Scientist: The target is an anti-sigma factor antagonist from Micromonosporaceae: MTLSITTSTLADGAVEVSPRGEIDVENAYEIREAVATQLSSGSPVRIELNMRHVTFIDSVGISALVAAFQLAGVSGVKLVVTRPSRFAHRQLWVTGLLGLFGNPQPFDEETVTA

The starting binder is an antibody Fv: VH: QVQLQESGPGLVKPSETLSLTCTVSGFSVSRASWHWVRQAPGKGLEWLGVIKPDRSTTYNTPFTSRLTISVDTSKNQFSLKLSSVTAADTAVYYCAREKNQVLDHWGQGTLVTVSS VL: EIVLTQSPDFQSVTPKEKVTITCRASQSSFANVHWYQQKPDQSPKLLIKHDSVLVSGIPSRFSGSGSGTDFTLTINSLEAEDAATYYCQQYEDSVFTFGQGTKLEIK

The predicted pose of the binder on its target:
Amino acid sequence: MTLSITTSTLADGAVEVSPRGEIDVENAYEIREAVATQLSSGSPVRIELNMRHVTFIDSVGISALVAAFQLAGVSGVKLVVTRPSRFAHRQLWVTGLLGLFGNPQPFDEETVTA
Amino acid sequence: QVQLQESGPGLVKPSETLSLTCTVSGFSVSRASWHWVRQAPGKGLEWLGVIKPDRSTTYNTPFTSRLTISVDTSKNQFSLKLSSVTAADTAVYYCAREKNQVLDHWGQGTLVTVSS
Amino acid sequence: EIVLTQSPDFQSVTPKEKVTITCRASQSSFANVHWYQQKPDQSPKLLIKHDSVLVSGIPSRFSGSGSGTDFTLTINSLEAEDAATYYCQQYEDSVFTFGQGTKLEIK
């Protein structure tokens, strides 16, 4: 299994979408569809894309994140990235997209245990 | 099940062109990036270059003037041509498939010797 | 432009020992490191991808870690069949770079 996606509702009414694994040409569409599902099934106050467990993302995956952001924007919903893995943070940084996704700080596994 | 097999002459004369073919089975050559990697006897792995699904190529800097990688979709193959060879080009040549920036399938390798 | 330097070049090891191989990038890089195993007279085999993700079928005694410029491959309890040469690899802008290799032999 190269990608799995879980979804949860946060206490403040935001929806957290949490991909785990590798985001590539074979599965990148699943990100947009998960976001679309949340937008069509409710009115989330925002969408948080938790990328803590994303071990790989390529240009097709980045494009899917942008498409998901644009789709949420059509519904007036802000989409941000939270807790990106160091790899995911790097990919957002090199593409110039950190600001678009809320300037997330990279996730540090040692911080979680503290 | 993806399999890769290198084929071509095992002996090439200096100054001539080394020409190898990688036959791909169990997967379409059009749907991935494909690499050539070589290994001189007793030495480490040396990356030569890649051809992508859009047919664009990137070559390791020392080889940019001598190396051509191409695809033949009708035969489900990709190929390497290395011109103006010398004894320094003697090596085992591997073809490999890229998935997500790693080489997950490799051919068994073919030894090419450059000698008069 | 990026050079990956492995350490050690060679190590003679005893079965059941813990073995650590390092890979250092010449420039600060946020790229993942990948590891390959090559046994004598065989093709390289992908062992660990994306720093720490074990490839299906690879024994759990293998693990990878690291970030920035410093990466490690660990074999927690060496087996005789682990005698091989190990290579690290990075990707940047369509370019693949391999380390020079680390050869492990059984004492």
């Amino acid at each position: 299994m190269t990608l799995s996606i879980t979804t949860s509702t946060l206490a403040d009414g935001a929806v957290e979408v949490s991909p785990r694994g590798e985001i590539d040409v074979e599965n990148a569409y699943e990100i947009r569809e998960a976001v679309a599902t949340q937008l069509s099934s409710g009115s989330p106050v925002r969408i948080e894309l938790n990328m803590r467990h994303v071990t790989f993302i390529d240009s097709v995956g980045i494009s899917a994140l942008v498409a998901a952001f644009q789709l949420a924007g059509v519904s007036g919903v802000k989409l941000v990235v939270t807790r990106p893995s160091r790899f995911a943070h790097r990919q957002l940084w090199v593409t110039g997209l950190l600001g678009l996704f809320g300037n997330p700080q990279p996730f540090d596994e040692e911080t979680v245990t503290a | 099940q993806v399999q890769l097999q290198e084929s071509g002459p095992g002996l090439v004369k200096p100054s001539e062109t080394l020409s190898l073919t990688c036959t791909v089975s169990g997967f379409s050559v059009s749907r991935a990036s494909w690499h050539w990697v070589r290994q001189a006897p007793g030495k480490g792995l040396e990356w030569l270059g890649v051809i992508k699904p859009d047919r664009s190529t990137t070559y390791n800097t020392p080889f940019t003037s001598r190396l051509t990688i191409s695809v033949d979709t009708s035969k489900n193959q990709f190929s390497l041509k290395l011109s103006s060879v010398t004894a320094a080009d003697t090596a085992v040549y591997y073809c490999a498939r890229e998935k997500n920036q790693v080489l997950d399938h490799w051919g068994q390798g073919t030894l090419v010797t450059v000698s008069s | 432009e990026i050079v990956l330097t492995q350490s050690p070049d060679f190590q003679s090891v005893t079965p059941k020992e813990k073995v650590t191989i390092t890979c250092r990038a010449s420039q600060s890089s946020f790229a993942n490191v990948h590891w390959y195993q090559q046994k004598p007279d065989q093709s390289p085999k992908l062992l660990i991808k994306h720093d720490s993700v074990l490839v299906s079928g690879i024994p759990s005694r293998f693990s990878g870690s690291g970030s920035g410029t410093d990466f490690t491959l660990t074999i927690n309890s060496l087996e005789a069949e682990d005698a091989a040469t190990y290579y690290c690899q990075q990707y940047e802008d369509s370019v693949f770079t391999f380390g020079q290799g680390t050869k492990l032999e059984i004492k």

Where do they meet?

Colleague: Numbering sequentially along each chain, the site includes the target's loop residues Glu22, Asp24, Glu26, Thr55 and Phe56, and its helical residues Phe87 and Arg90. Heavy CDR3 and light CDR2 meet the loops, while light CDR1 also reaches the helical part. Every structure here, and every gain, loss or lack of change in binding, is a computational estimate rather than a measurement.

Scientist: The first trial changes light asparagine 32 to tyrosine. The asparagine hydrogen-bonds to the backbone of target Thr55 and rests against Phe87. Is the prediction a stronger binder, a weaker binder, or no change?

Colleague: A much weaker predicted binder, with no reliable bound arrangement. A rigid ring probably cannot reproduce the amide's backbone bond. The start remains the current lead.

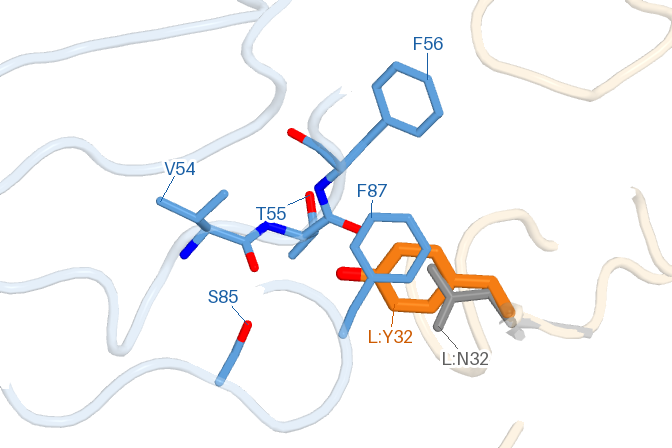
Light asparagine 32 (gray) to tyrosine (orange) is overlaid on the earlier pose, with target residues including Thr55 and Phe87 in blue. In every panel, a dashed line is a polar contact in that particular model; the description keeps to bonds found in a majority of the models.

Scientist: Take light asparagine 32 to tryptophan, light lysine 49 to asparagine and light histidine 50 to lysine. The original lysine forms a salt bridge with target Glu22, and the histidine hydrogen-bonds to Glu22 and touches Phe56. Is this likely to strengthen binding?

Colleague: No, it is predicted to weaken it greatly. The model cannot place this variant with confidence. Several polar contacts are at risk together, so no single mutation takes the blame.

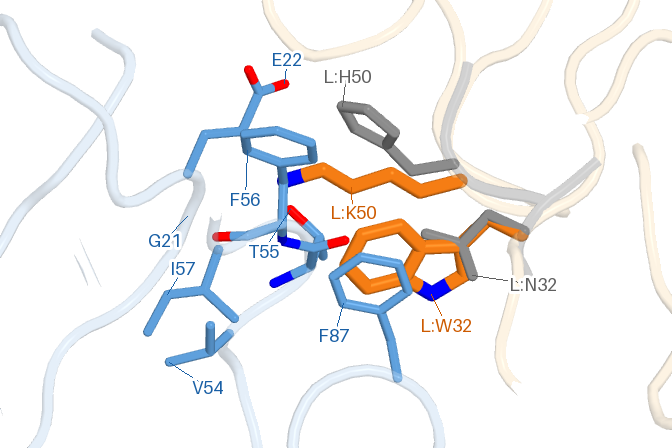
Light histidine 50 to lysine and asparagine 32 to tryptophan are overlaid on the earlier pose near target Glu22, Thr55, Phe56 and Phe87.

Scientist: Next come heavy glutamine 101 to glycine, light alanine 31 to methionine and light aspartate 93 to glycine. Only the glutamine has a steady contact, with target Phe56. Does this variant lose affinity?

Colleague: Yes, predicted affinity falls sharply, and the pose is uncertain. The glycines may loosen their loops, or methionine may crowd the site, but these effects cannot be separated.

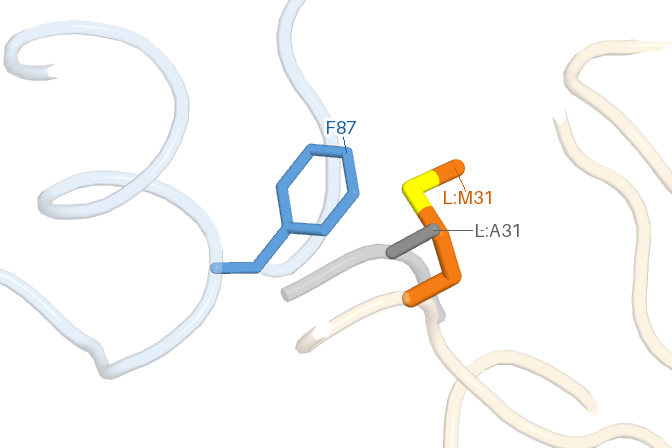
Light alanine 31 to methionine appears beside target Phe87.

Scientist: How would you sort heavy glutamine 101 to lysine alone, at that same contact with target Phe56: stronger, weaker or unchanged?

Colleague: Far weaker, by the prediction. No dependable complex emerges, and the contacts do not explain why lysine fares so poorly in this background.

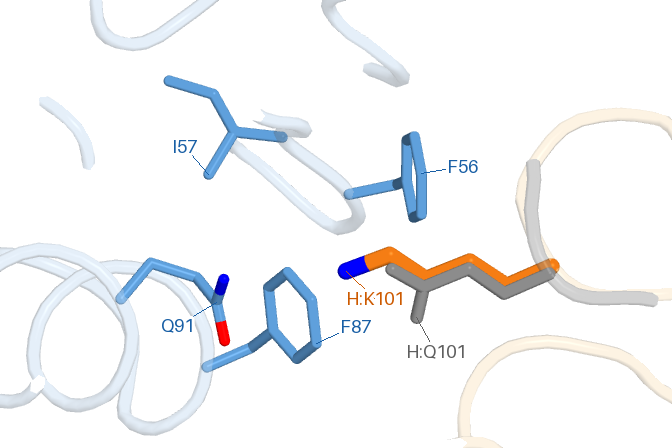
Heavy glutamine 101 to lysine is overlaid on the earlier pose near target Phe56 and Phe87.

Scientist: Consider heavy asparagine 100 to glutamine, light phenylalanine 30 to tryptophan and light asparagine 32 to glycine. Heavy Asn100 hydrogen-bonds to target Glu22 and Asp24, and light Phe30 lies against target Arg90 and Trp93. Is stronger binding likely?

Colleague: No, much weaker binding is expected, without a trustworthy pose. The longer heavy-chain amide might miss its acidic partners, and glycine has no side chain to reach target Thr55, though neither effect is isolated.

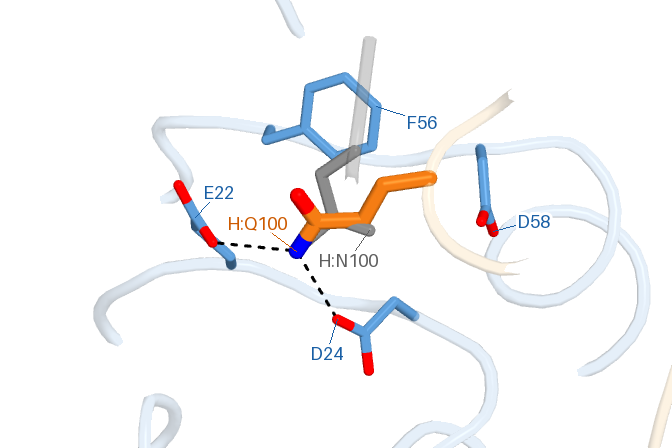
Heavy asparagine 100 to glutamine appears with target Glu22, Asp24, Phe56 and Asp58.

Scientist: Light lysine 49 to isoleucine replaces the framework residue that pairs with target Glu22. Does that cost affinity?

Colleague: Yes, the computed loss is large, and the binding geometry is unresolved. Isoleucine cannot form a salt bridge, which suggests that this charge matters even outside the CDRs.

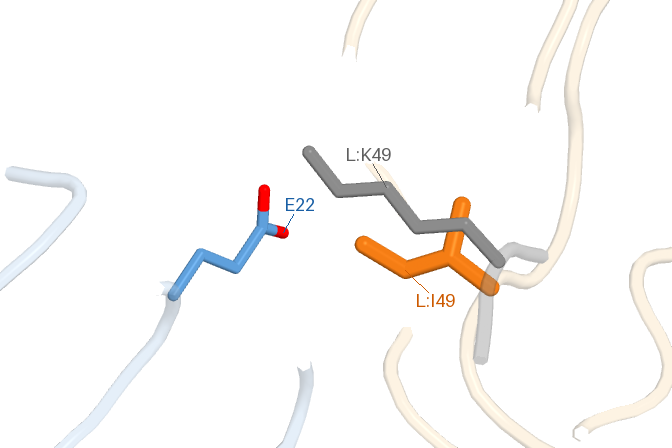
Light lysine 49 to isoleucine is overlaid on the earlier pose beside target Glu22.

Scientist: Heavy lysine 99 to asparagine alters a residue that only grazes target Asp24 and Glu26. Stronger binder, weaker binder, or no change?

Colleague: A far weaker binder in the model, with no settled placement. Opposite charges attract without close contact, so the lysine may contribute more than its light touch implies.

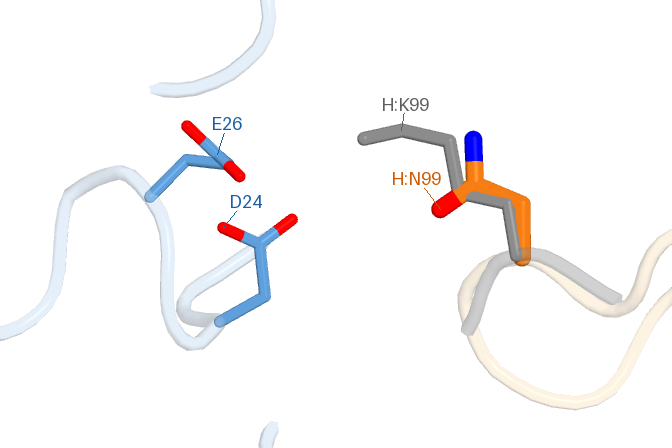
Heavy lysine 99 to asparagine is overlaid on the earlier pose near target Asp24 and Glu26.

Scientist: Is light asparagine 32 to aspartate, at the contact with target Thr55 and Phe87, likely to strengthen binding?

Colleague: No, predicted binding drops steeply, leaving no reliable contacts to inspect. Aspartate has nearly the same shape, but it adds negative charge and lacks the amide's hydrogen-bond donor, which the target backbone probably needs.

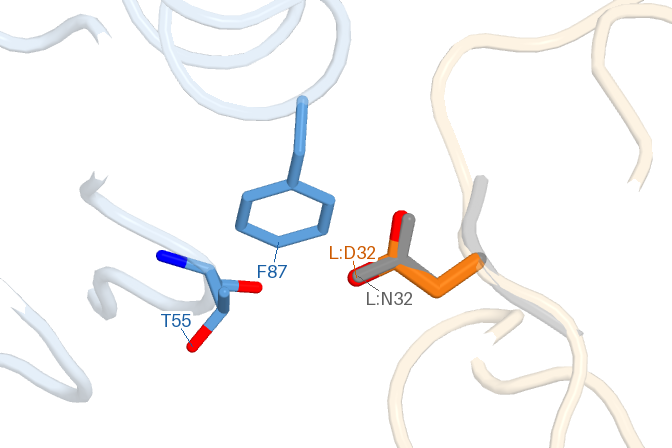
Light asparagine 32 to aspartate is overlaid on the earlier pose beside target Thr55 and Phe87.

Scientist: Now combine light phenylalanine 30 to tyrosine, light asparagine 32 to serine and light valine 53 to asparagine. The phenylalanine touches target Arg90 and Trp93, and the other two meet Thr55. Is affinity lost?

Colleague: Yes, heavily, according to the prediction, and the pose is doubtful. Serine may be too short for the backbone bond, but either accompanying mutation could contribute. The start is still the current lead.

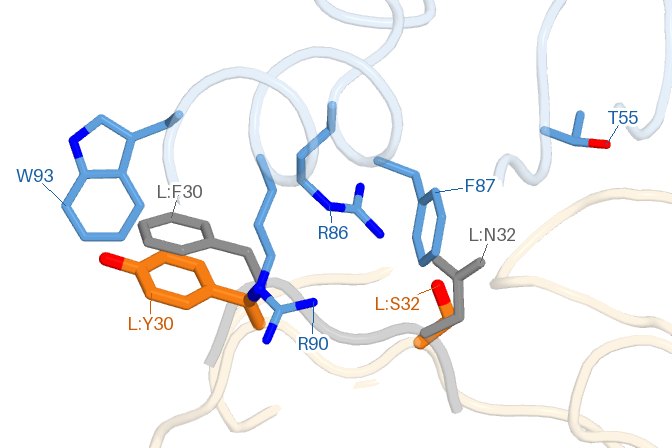
Light phenylalanine 30 to tyrosine and asparagine 32 to serine appear with target Thr55, Phe87, Arg90 and Trp93.

Scientist: Heavy valine 102 to tyrosine replaces a residue with no lasting target contact. Which bin does it go in: stronger, weaker or unchanged?

Colleague: Much stronger in the prediction, and it becomes the current lead. The tyrosine lies against target Glu22 and hydrogen-bonds to it, apparently spanning a gap that valine cannot. Meanwhile, light Phe30 loses its contact with target Trp93.

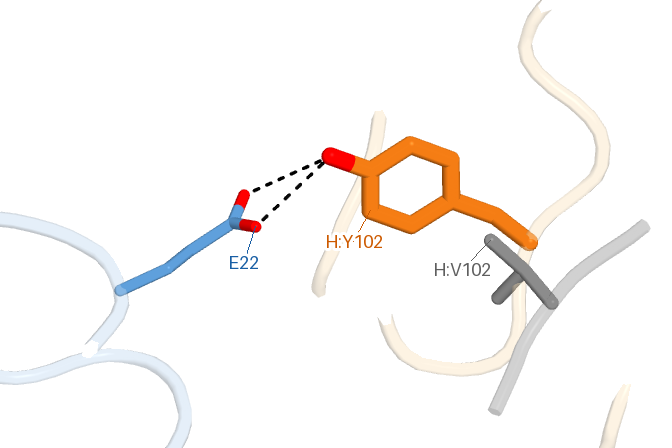
Heavy valine 102 to tyrosine appears beside target Glu22.

Scientist: With that tyrosine carried forward, take heavy asparagine 100 to glycine. The asparagine bonds to target Glu22 and Asp24 and touches Phe56. Is this likely to improve binding?

Colleague: No, it is expected to weaken it severely, and no convincing pose results. Glycine removes the amide and adds flexibility, either of which could unsettle heavy CDR3.

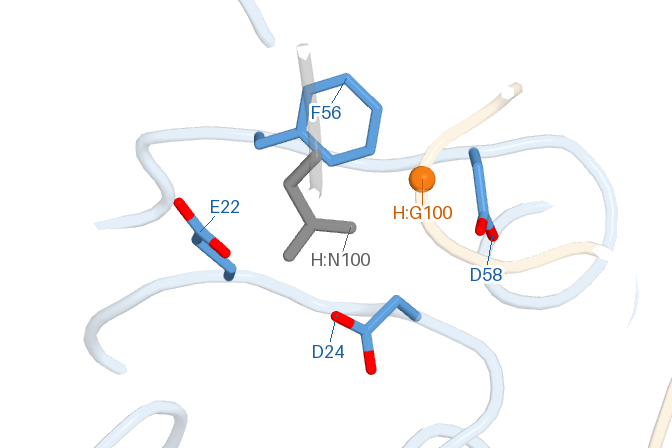
Heavy asparagine 100 to glycine appears with target Glu22, Asp24, Phe56 and Asp58.

Scientist: Does heavy tyrosine 102 to arginine, replacing the ring and hydroxyl at target Glu22, lose affinity?

Colleague: Yes, modelled affinity falls. Arginine forms a salt bridge with Glu22, but heavy Asn100 no longer packs against target Asp24, and light Val53 loses target Thr55. Accommodating the charge pair seems to disturb the surrounding fit.

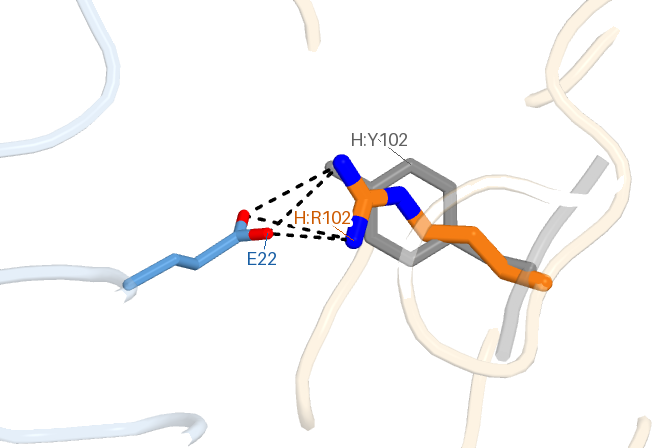
Heavy tyrosine 102 to arginine appears beside target Glu22.

Scientist: Then sort heavy tyrosine 102 to phenylalanine, at the same contact with target Glu22: stronger, weaker or no change?

Colleague: Far weaker, as computed, with no secure placement. Only the hydroxyl is removed, so its hydrogen bond probably accounts for much of tyrosine's advantage.

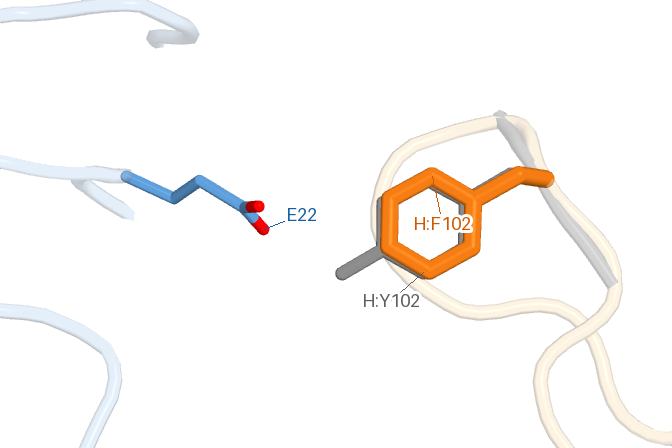
Heavy tyrosine 102 to phenylalanine is overlaid on the earlier pose beside target Glu22.

Scientist: Another trial combines heavy glutamine 101 to lysine, light asparagine 32 to glutamine and light valine 95 to isoleucine. In the current lead, the glutamine touches target Phe56, the asparagine only bonds to the Thr55 backbone, and the valine has no steady partner. Is this likely to strengthen binding?

Colleague: Yes, predicted binding improves, and all three mutations join the current lead. Light Gln32 keeps the backbone bond and reaches target Phe87, heavy Lys101 rests on target Phe56, and light Ile95 makes no consistent contact. The longer amide may help, but it cannot be credited separately. Heavy Lys101 fares badly alone in the starting design, so its effect appears to depend on its neighbours.

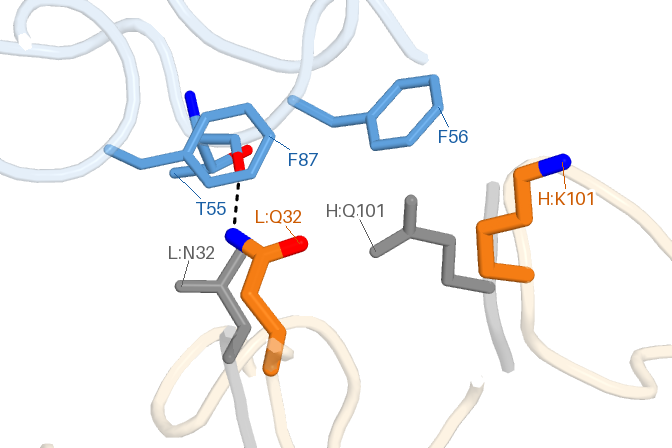
Light asparagine 32 to glutamine and heavy glutamine 101 to lysine appear with target Thr55, Phe56 and Phe87.

Scientist: Take heavy tyrosine 102 to lysine, light phenylalanine 30 to arginine and light valine 53 to asparagine. The old residues meet target Glu22, Arg90 and Thr55, respectively. Does the variant lose affinity?

Colleague: Yes, a large loss is predicted. Yet heavy Lys102 forms a salt bridge with target Glu22, light Arg30 touches target Arg90 and Val94, and light Asn53 still meets target Thr55. Losing tyrosine or putting two arginines together could be costly, though the trial isolates neither.

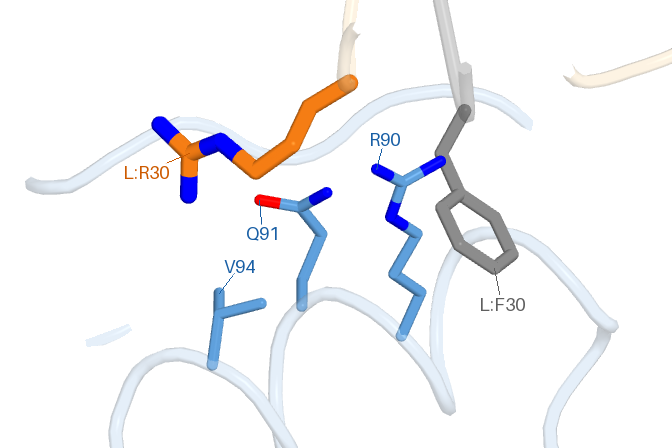
Light phenylalanine 30 to arginine appears with target Arg90, Gln91 and Val94.

Scientist: In light histidine 50 to valine, the histidine being replaced hydrogen-bonds to target Glu22 and nestles against Glu22, Thr55 and Phe56. Stronger, weaker or unchanged?

Colleague: Much weaker in the model, which finds no dependable arrangement. Histidine likely serves as both a flat packing surface and a polar partner, and valine offers neither.

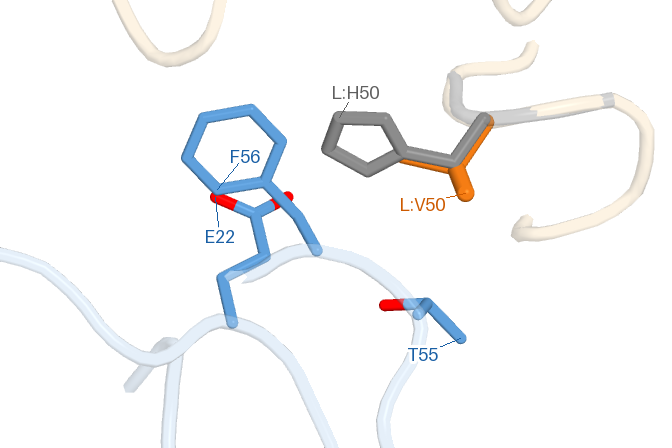
Light histidine 50 to valine is overlaid on the earlier pose near target Glu22, Thr55 and Phe56.

Scientist: What about heavy asparagine 100 to isoleucine, light histidine 50 to serine and light valine 53 to threonine? The first two originals bond to target Glu22, and the valine touches Thr55. Is binding likely to strengthen?

Colleague: No, it is predicted to weaken greatly, and the new contacts are uncertain. Replacing two partners of target Glu22 is a plausible cause, consistent with the single mutations at those positions.

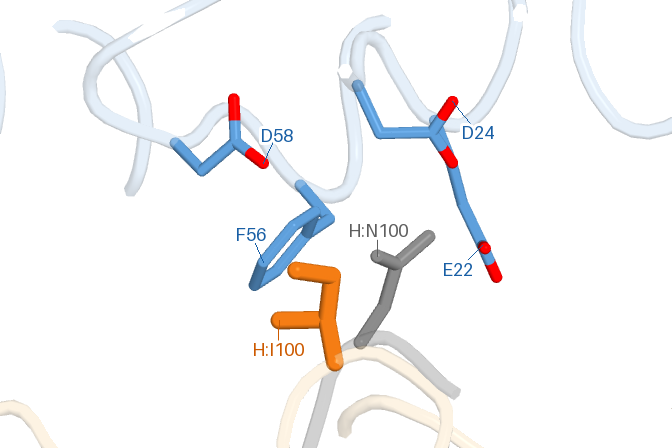
Heavy asparagine 100 to isoleucine is overlaid on the earlier pose near target Glu22, Asp24, Phe56 and Asp58.

Scientist: Which design ranks best overall?

Colleague: The one carrying heavy Lys101 and Tyr102 with light Gln32 and Ile95. It is predicted to bind far better than the start, with moderate confidence in its interface: VH: QVQLQESGPGLVKPSETLSLTCTVSGFSVSRASWHWVRQAPGKGLEWLGVIKPDRSTTYNTPFTSRLTISVDTSKNQFSLKLSSVTAADTAVYYCAREKNKYLDHWGQGTLVTVSS VL: EIVLTQSPDFQSVTPKEKVTITCRASQSSFAQVHWYQQKPDQSPKLLIKHDSVLVSGIPSRFSGSGSGTDFTLTINSLEAEDAATYYCQQYEDSIFTFGQGTKLEIK

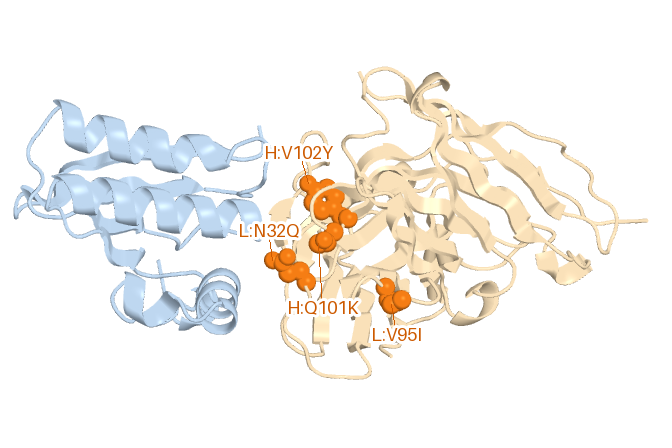
The whole final complex shows the target in pale blue and the binder in pale orange, with side chains that differ from the start as orange spheres.

Scientist: So what does this target want from a binder?

Colleague: The predictions favor surrounding target Glu22 with hydrogen bonds from heavy Asn100, heavy Tyr102 and light His50, plus a salt bridge from light Lys49. They also favor a positive charge at heavy 99, whose lysine pairs with target Asp24 and Glu26 in the best design, and a neutral amide at light 32 for the target's Thr55 backbone. Heavy Lys101, light Val53 and light Phe30 supply packing against target Phe56, Thr55 and Arg90, respectively, though their individual requirements are less clear.

They disfavor a bulky ring or an acid at light 32, glycine at heavy 100, and purely hydrophobic replacements at light 49, light 50 or heavy 102. Even beside an acid, positive charge is no automatic gain: at heavy 102, the predictions prefer tyrosine's hydroxyl-bearing ring to a salt bridge.